# Swapping residues on a two-helix minibinder against protein sidekick-1-like

Target, protein sidekick-1-like (possibly one domain of it): MGALLQRRSEVHVAYMGNFKDTDQRKMVSQGQAAVLNLLPLASCPRPQVTWFREGHKIIPSNRIAITLENQLVILAATAGDAGAYYVQAVNERNGENRTSPPLHLSVAREFLGSPRGPESRTGPI
Starting design, a 67-residue minibinder: SAAEIREIRRNIRLLRRNIRGYERMIRDMKRSGDATEAEIEQSRMKIRKEERFVRAFERQLRAALAQ

A model of the two together, with the target as the first chain:
Amino acid sequence: MGALLQRRSEVHVAYMGNFKDTDQRKMVSQGQAAVLNLLPLASCPRPQVTWFREGHKIIPSNRIAITLENQLVILAATAGDAGAYYVQAVNERNGENRTSPPLHLSVAREFLGSPRGPESRTGPI
Amino acid sequence: SAAEIREIRRNIRLLRRNIRGYERMIRDMKRSGDATEAEIEQSRMKIRKEERFVRAFERQLRAALAQ
Repeated sequence: MGALLQRRSEVHVAYMGNFKDTDQRKMVSQGQAAVLNLLPLASCPRPQVTWFREGHKIIPSNRIAITLENQLVILAATAGDAGAYYVQAVNERNGENRTSPPLHLSVAREFLGSPRGPESRTGPI
Repeated sequence: SAAEIREIRRNIRLLRRNIRGYERMIRDMKRSGDATEAEIEQSRMKIRKEERFVRAFERQLRAALAQ
């Protein structure tokens, strides 16, 4: 994972704050894109960020990427994308690291069609 | 749907803004001599990667508008 480009003249003292302790929830429709934003984190320089889902490191692909600003992009959500997401942020200048609280992604089914009945897409979830 | 189209457009704007910010950073570091040629090339590769996702979102937008 390559480091973000850092302006050398702007990094005098390395520091890293803390993630706000806030659970987040997001829902997307199956087949649609989801963009998961990093919780605000004060860091000088900008942190190196790794995304995780359910304890497993997320491996970038043609469908899933980490942006230049450390957002996670899922281009076409599937049911398997649902779960708890979090980041580990590392300040490579001083070695500090933080782990974010989870963001819970839910993936709603698209219309399943008739004639099974209208409530088939509105299940108890 | 209209909400889905708005979201896709918002995501495209986000990624384009990320790219522009990175391009400015690269230009500034070249001017000041703060980055090596290798660091600049790595940063350009990251921009090209994110541009691929812009194109993917643009395809999704076209599909959504055709609905």

Sidekick proteins are cell-adhesion molecules of the immunoglobulin superfamily. The site here is a strand surface, including the target's Val35, Ala65, Thr67, Gln71 and Val73, edged by loops that carry its Gln32, Ala33, Leu68, Glu69 and Leu75. Structures and binding effects alike are computed, the latter judged from modelled interfaces; nothing was measured.

The starting design lays two helices on this surface. On helix 1, Asn11, Leu14, Leu15, Asn18 and Tyr22 run along the target from Val35 to Leu68. On helix 2, Phe53, Ala56 and Phe57 cover the greasy patch around the target's Leu75, with Glu50 and Gln60 on either side. Each design below changes the working design, meaning the best one so far, and replaces it only if predicted to bind better.

## 1. G21M and S43P

Applied to the working design, G21M plus S43P strongly disfavors binding, by prediction. Gly21 (helix 1) and Ser43 (helix 2) have no steady contact with the target, so lost contacts don't explain this. The variant gets no reliable modelled pose. Proline tends to break helices, which may be part of it. The starting design stays.

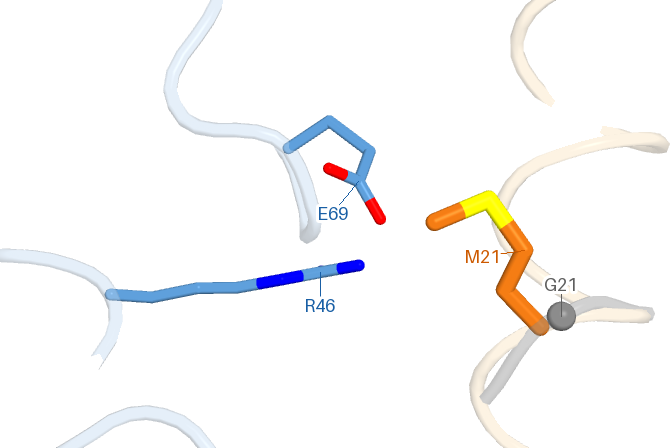
Close-up of G21M laid onto the earlier pose, with the old side chain gray, the new one orange, and the target's Arg46 and Glu69 blue. Throughout, dashed lines are the polar contacts of just the one model drawn; the discussion ignores those that don't recur across predictions.

## 2. M25D and D34N

With M25D and D34N, predicted binding comes out far weaker than for the working design. Met25 sits late in helix 1 and Asp34 in the loop between helices, neither steadily touching the target. The contacts give no explanation, and the model settles on no trustworthy pose. M25D does trade a greasy side chain for a charged one, a drastic change. The starting design is kept again.

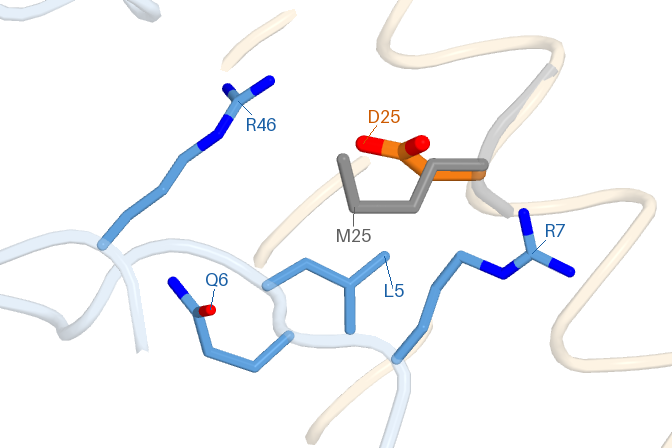
Close-up of M25D laid onto the earlier pose, with the target's Leu5, Gln6, Arg7 and Arg46.

## 3. E7D and F53P

The E7D plus F53P variant's predicted binding to the target underperforms the working design by a wide margin. Glu7 (helix 1) only grazes the target's Lys26, and Asp keeps its charge on a shorter chain. Phe53 (helix 2) rests against the target's Ala65 and Leu75. Proline gives up that aromatic ring and tends to disrupt a helix, so F53P is the likelier culprit, though the pair was never separated. The working design doesn't change.

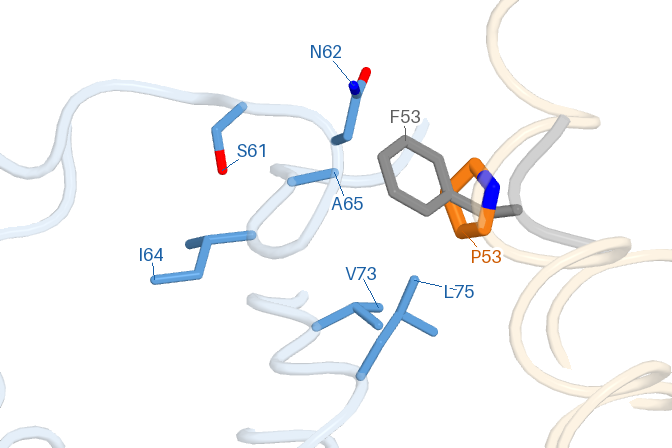
Close-up of F53P laid onto the earlier pose, with the target's Ser61, Asn62, Ile64, Ala65, Val73 and Leu75.

## 4. N18D and Q60F

Applied to the working design, N18D with Q60F is predicted to disfavor binding strongly. Asn18 (helix 1) touches the target's Leu68 and Glu69 and hydrogen-bonds to its Gln71. Gln60 (helix 2) hydrogen-bonds to the backbone of the target's Leu75. Phe has no side-chain group for that bond, and Asp brings a negative charge near Glu69, so either swap could hurt. No dependable pose emerges, and neither swap is carried forward.

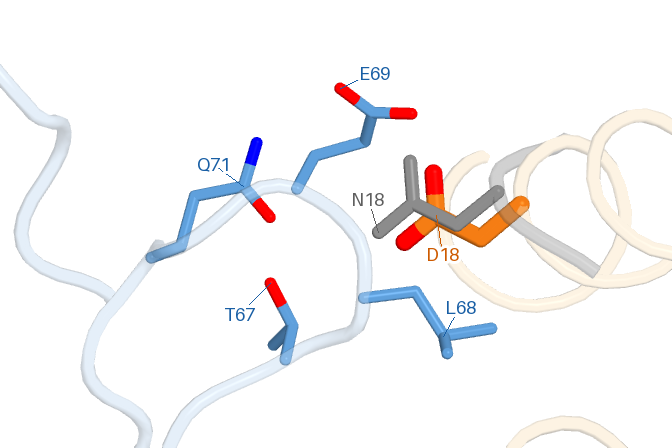
Close-up of N18D laid onto the earlier pose, with the target's Thr67, Leu68, Glu69 and Gln71.

## 5. L14I and N18T

With L14I and N18T, binding comes out far weaker than for the working design, again as a prediction. Leu14 (helix 1) lies against the target's Gln71, the same residue Asn18 hydrogen-bonds to. Ile is as greasy as Leu but shaped differently; Thr is shorter than Asn and lacks its amide. The loss of that amide may matter, but the new pose is too uncertain to show it. The starting design remains in place.

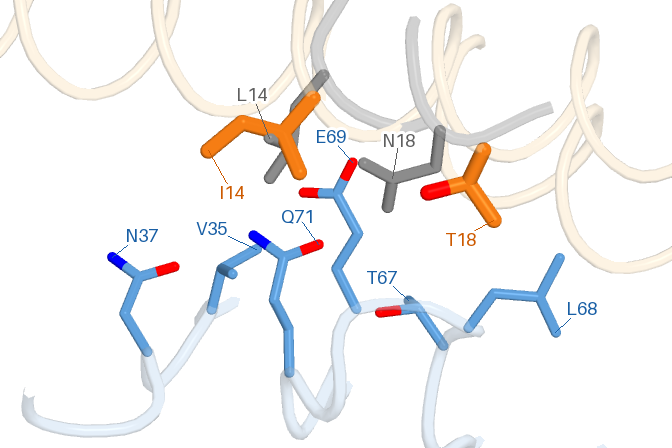
Close-up of N18T and L14I, with the target's Val35, Asn37, Thr67, Leu68, Glu69 and Gln71.

## 6. T36E and Q60W

The T36E plus Q60W variant's binding is predicted to underperform the working design badly. Thr36, in the loop, has no steady target contact. Gln60 still has its hydrogen bond to the Leu75 backbone of the target, and Trp is much bulkier, so it may not fit where Gln does. That is only an inference, since the variant's pose can't be trusted. Both swaps are dropped.

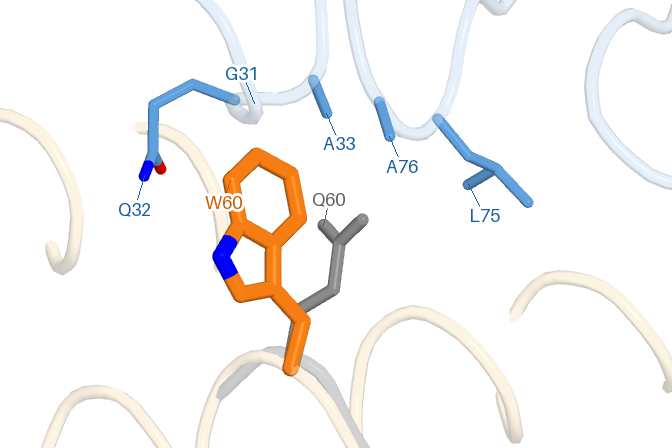
Close-up of Q60W laid onto the earlier pose, with the target's Gly31, Gln32, Ala33, Leu75 and Ala76.

## 7. N18D and E50Q

Applied to the working design, N18D plus E50Q is predicted to be binding-neutral. Here the binder shifts. Asp18 leaves the target's Glu69 and Gln71, touching Thr67 and hydrogen-bonding to the Leu68 backbone instead. Gln50 (helix 2) makes only light contact with the target's Ala65 and Thr67, whereas Glu50 hydrogen-bonds to the Leu68 backbone. The binder's Lys49 gains hydrogen bonds to the backbone of the target's Ser61 and Ile64, while Gln60 loses its own to Leu75. Gains and losses plausibly cancel. With no predicted advantage, the variant isn't adopted.

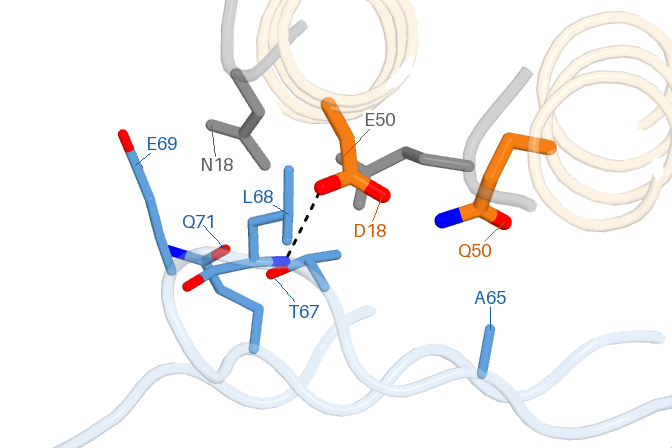
Close-up of N18D and E50Q, with the target's Ala65, Thr67, Leu68, Glu69 and Gln71.

## 8. S43D and Q60K

With S43D and Q60K, predicted binding comes out stronger than for the working design. Ser43 touches nothing steadily, but Asp43 reaches the target's Leu5. Lys60 keeps the hydrogen bond to the Leu75 backbone, adds one to the Gly31 backbone, and lies against Leu75. A long, flexible chain with a charged tip suits exposed backbone beside a greasy residue, which may help; the two swaps' shares can't be separated. This becomes the working design, with Asp43 and Lys60.

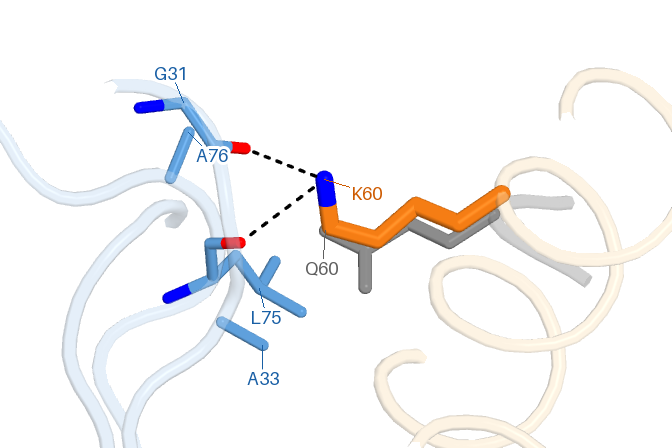
Close-up of Q60K, with the target's Gly31, Ala33, Leu75 and Ala76.

## 9. L14I and D34N

The L14I plus D34N variant's predicted binding falls far below the working design's. Ile14 keeps only a light touch on the target's Gln71. Asp34 is now close to the target's Arg8, and Asn, lacking the charge, loses that contact. The binder's Ile26, Met29 and Asp43 also come away from the target's Leu5. Weaker charge attraction at the loop could contribute. The design from trial 8 stays.

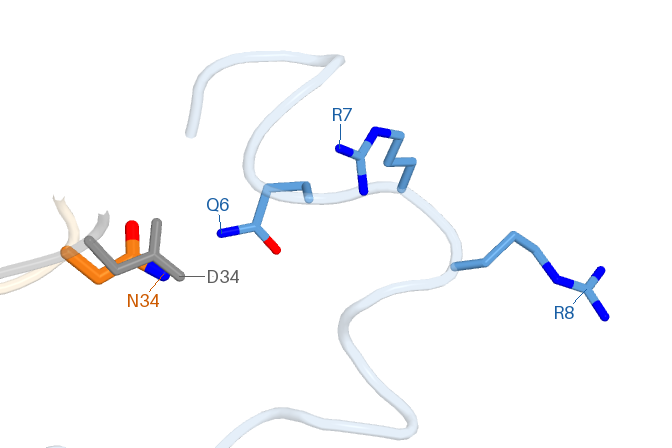
Close-up of D34N, with the target's Gln6, Arg7 and Arg8.

## 10. N18Y and D34Q

Applied to the working design, N18Y with D34Q is predicted to disfavor binding strongly. Asn18 touches the target's Glu69 and hydrogen-bonds to Gln71, while Asp34 lightly meets Arg8. Tyr is far larger than Asn and may crowd this spot; Gln removes the loop's negative charge. The model finds no convincing pose, so the blame can't be divided. Asn18 and Asp34 stay.

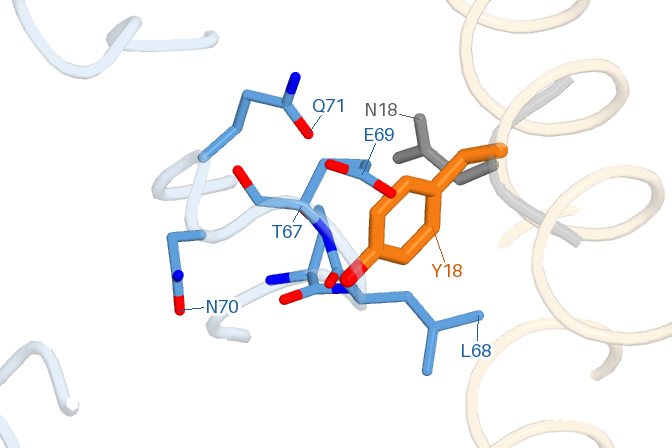
Close-up of N18Y laid onto the earlier pose, with the target's Thr67, Leu68, Glu69, Asn70 and Gln71.

## 11. E7K and A35T

With E7K and A35T, binding is predicted to come out far weaker than for the working design. Glu7 lies near the target's Lys26, so Lys7 sets positive against positive, a plausible source of trouble. Ala35, in the loop, has no steady target contact to lose. No reliable pose is available to check the idea. The working design keeps both original residues.

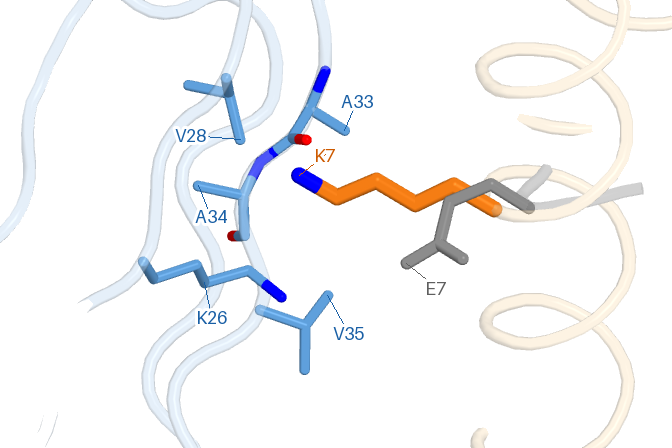
Close-up of E7K laid onto the earlier pose, with the target's Lys26, Val28, Ala33, Ala34 and Val35.

## 12. F53Y and F57R

The F53Y plus F57R variant's predicted binding underperforms the working design by a large margin. Phe53 touches the target's Asn62, Arg63, Ala65, Val73 and Leu75; Phe57 covers its Ala33, Val73 and Leu75. F53Y adds only a hydroxyl, but F57R puts a charge into a greasy patch, so it looks the more damaging, though untested alone. The modelled pose is unreliable, and both Phe residues remain.

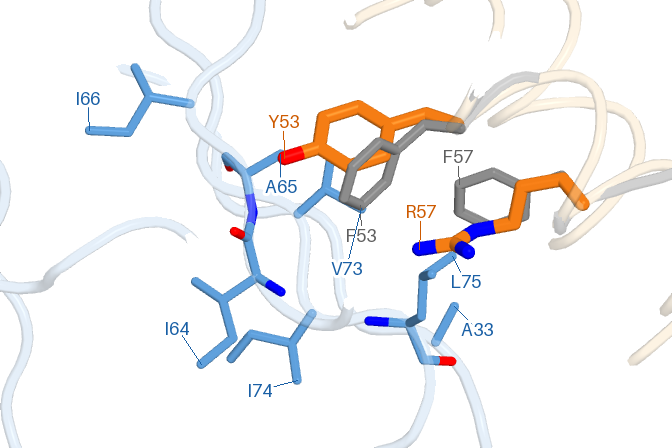
Close-up of F53Y and F57R laid onto the earlier pose, with the target's Ala33, Ile64, Ala65, Ile66, Val73, Ile74 and Leu75.

## 13. D34N and E50D

Applied to the working design, D34N plus E50D strongly disfavors binding, by prediction. Glu50 touches the target's Thr67 and Leu68 and hydrogen-bonds to the Leu68 backbone. Asp has the same charge on a shorter chain, so it may not reach. D34N again removes the charge near the target's Arg8. No sound pose results, and the working design is unchanged.

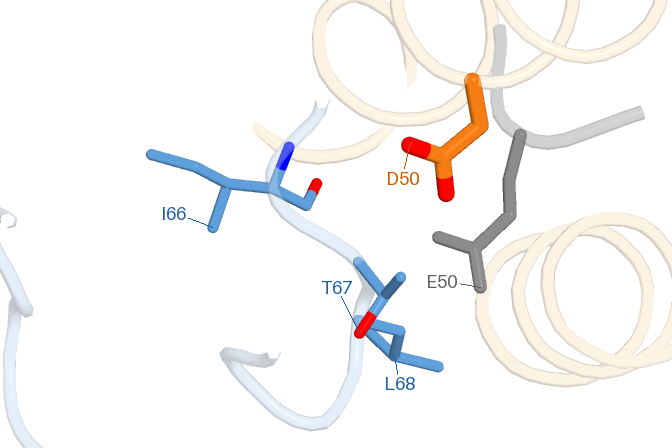
Close-up of E50D, with the target's Ile66, Thr67 and Leu68.

## 14. L15I and I19T

With L15I and I19T, predicted binding comes out far weaker than for the working design. Leu15 rests on the target's Thr67, and Ile19 just reaches Leu68. L15I alters shape, not greasiness, while I19T makes the side chain smaller and more polar. Those light contacts hardly account for so large a drop, and the pose is too doubtful to say more. Neither swap is kept.

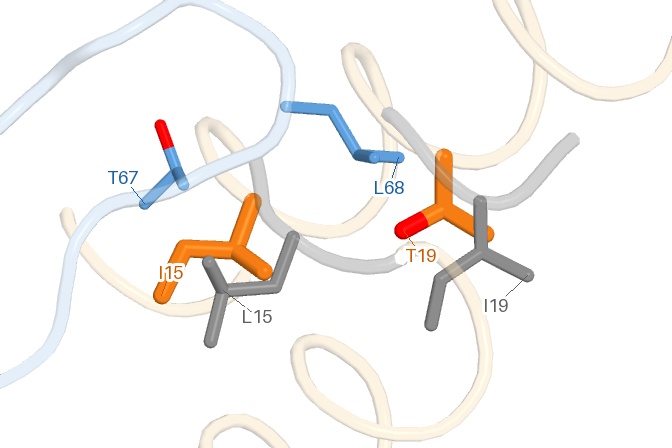
Close-up of L15I and I19T, with the target's Thr67 and Leu68.

## 15. E50F and K60Q

The E50F plus K60Q variant's predicted binding outperforms the working design. Phe50 gives up Glu50's hydrogen bond to the Leu68 backbone and lies against the target's Ala65 and Thr67. Gln60, the starting residue restored, now touches Gln32 and hydrogen-bonds to the Ala33 backbone. The binder shifts as well: Arg17 forms a salt bridge with the target's Glu69, and Asn18 moves to Thr67 and the Leu68 backbone. More greasy contact and a new charge pair may both help, but the swaps' shares are unknown. This is the new working design, with Asp43, Phe50 and Gln60.

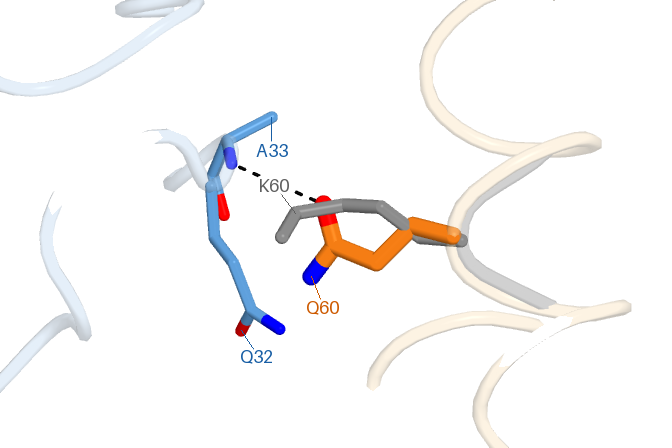
Close-up of K60Q, with the old binder laid onto the new pose and the target's Gln32 and Ala33.

## 16. F57H and Q60R

Applied to the working design, F57H with Q60R is predicted to disfavor binding strongly. Phe57 now spans the target's Ala33, Ala34, Val35, Val73 and Leu75; His57 keeps only Ala33. Arg60 hydrogen-bonds to the Gly31 and Leu75 backbone, much as Lys60 did, yet that doesn't rescue the variant. Losing greasy contact at 57 is the likely cause. Phe57 and Gln60 stay.

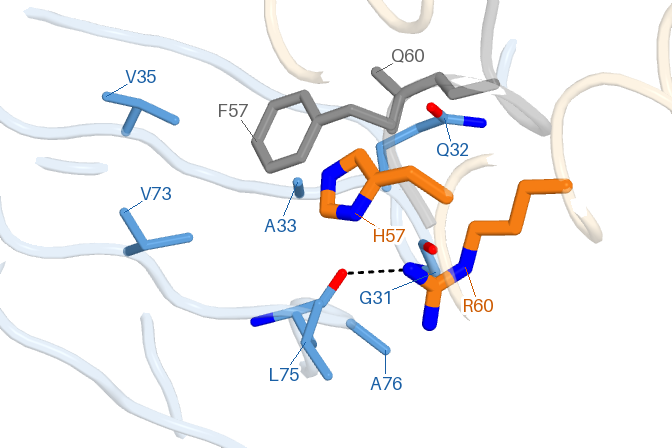
Close-up of F57H and Q60R, with the target's Gly31, Gln32, Ala33, Val35, Val73, Leu75 and Ala76.

## 17. L14Y and N18S

With L14Y and N18S, binding comes out weaker than for the working design, a plain predicted loss. Tyr14 holds on to the target's Gln71 and adds Val35. Ser18 keeps the hydrogen bond to the Leu68 backbone but, being smaller, loses Thr67. That lost contact may cost something, though the contacts don't fully explain the result. The working design stands.

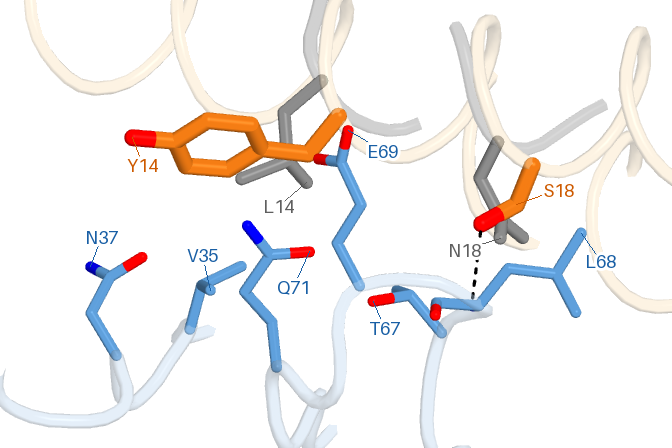
Close-up of L14Y and N18S, with the target's Val35, Asn37, Thr67, Leu68, Glu69 and Gln71.

## 18. L14Q and N18Y

The L14Q plus N18Y variant is predicted to bind far less well than the working design. Leu14 lies against the target's Gln71, and Gln swaps its greasy side chain for a polar one. Tyr18 puts a bulky ring where Asn18 fits between Thr67 and the Leu68 backbone. Either could be at fault, and the pose is too uncertain to tell. Leu14 and Asn18 remain.

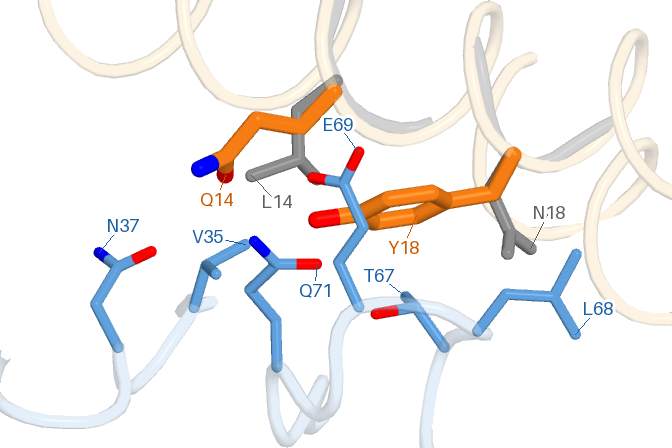
Close-up of N18Y and L14Q laid onto the earlier pose, with the target's Val35, Asn37, Thr67, Leu68, Glu69 and Gln71.

## 19. R17N and N18H

Applied to the working design, R17N plus N18H strongly disfavors binding, by prediction. Asn17 is uncharged and loses the salt bridge to the target's Glu69. His18 actually gains contacts, reaching Thr67, Leu68, Glu69 and Gln71, but Phe57 comes off Leu75. The lost charge pair is a reasonable suspect, and extra contacts at 18 evidently don't compensate. Neither swap is carried forward.

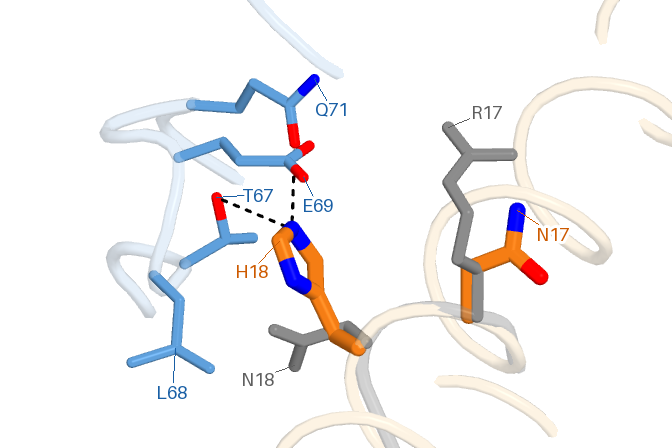
Close-up of N18H and R17N, with the old binder laid onto the new pose and the target's Thr67, Leu68, Glu69 and Gln71.

## What this target wants from a binder

The best design overall is the one from trial 15, predicted to bind far better than the start. It differs from the start by S43D and E50F.

Final design: SAAEIREIRRNIRLLRRNIRGYERMIRDMKRSGDATEAEIEQDRMKIRKFERFVRAFERQLRAALAQ

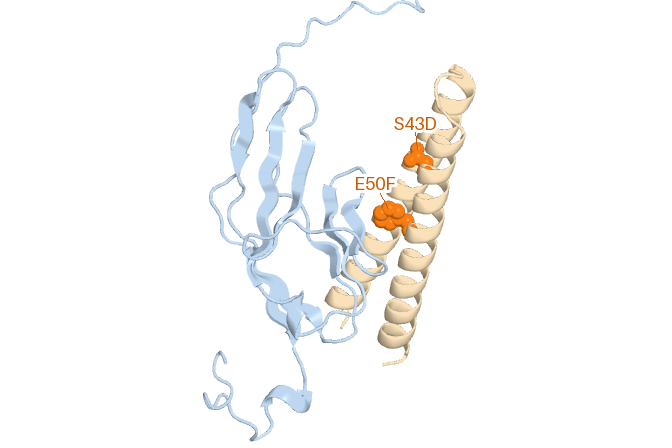
The whole final complex, target pale blue and binder pale orange, with side chains that differ from the start as orange spheres.

The predictions favor a greasy, aromatic face on helix 2. Phe53 and Phe57 cover the target's Ala33, Val35, Ala65, Val73 and Leu75, and every variant that changes either one is predicted far worse. Position 50 tolerates Gln in one neutral pairing, but Phe appears in the best design; Asp there coincides with a large loss.

Position 60 wants a side chain that can hydrogen-bond to the target's exposed backbone. Gln and Lys both appear in improved designs, Phe and Trp only in poor ones. Arg makes similar bonds but was tried only alongside F57H, so it remains open.

On helix 1, Asn18 is the safest choice. Thr, Tyr, Ser and His all coincide with predicted losses, and Asp is neutral at best. Leu14 is likewise best left alone, since Ile, Gln and Tyr never help. Charges should complement the target: Glu7 faces its Lys26 and Arg17 its Glu69, and the variants that reverse the first or remove the second do badly. Keeping Asp34 near Arg8 also looks prudent, though its swaps always came with others.

What to avoid, then, is polar or charged replacements for the two Phe residues, bulky rings at 18 and 60, and proline within the helices. Because every design paired two swaps, these are leanings, not isolated effects.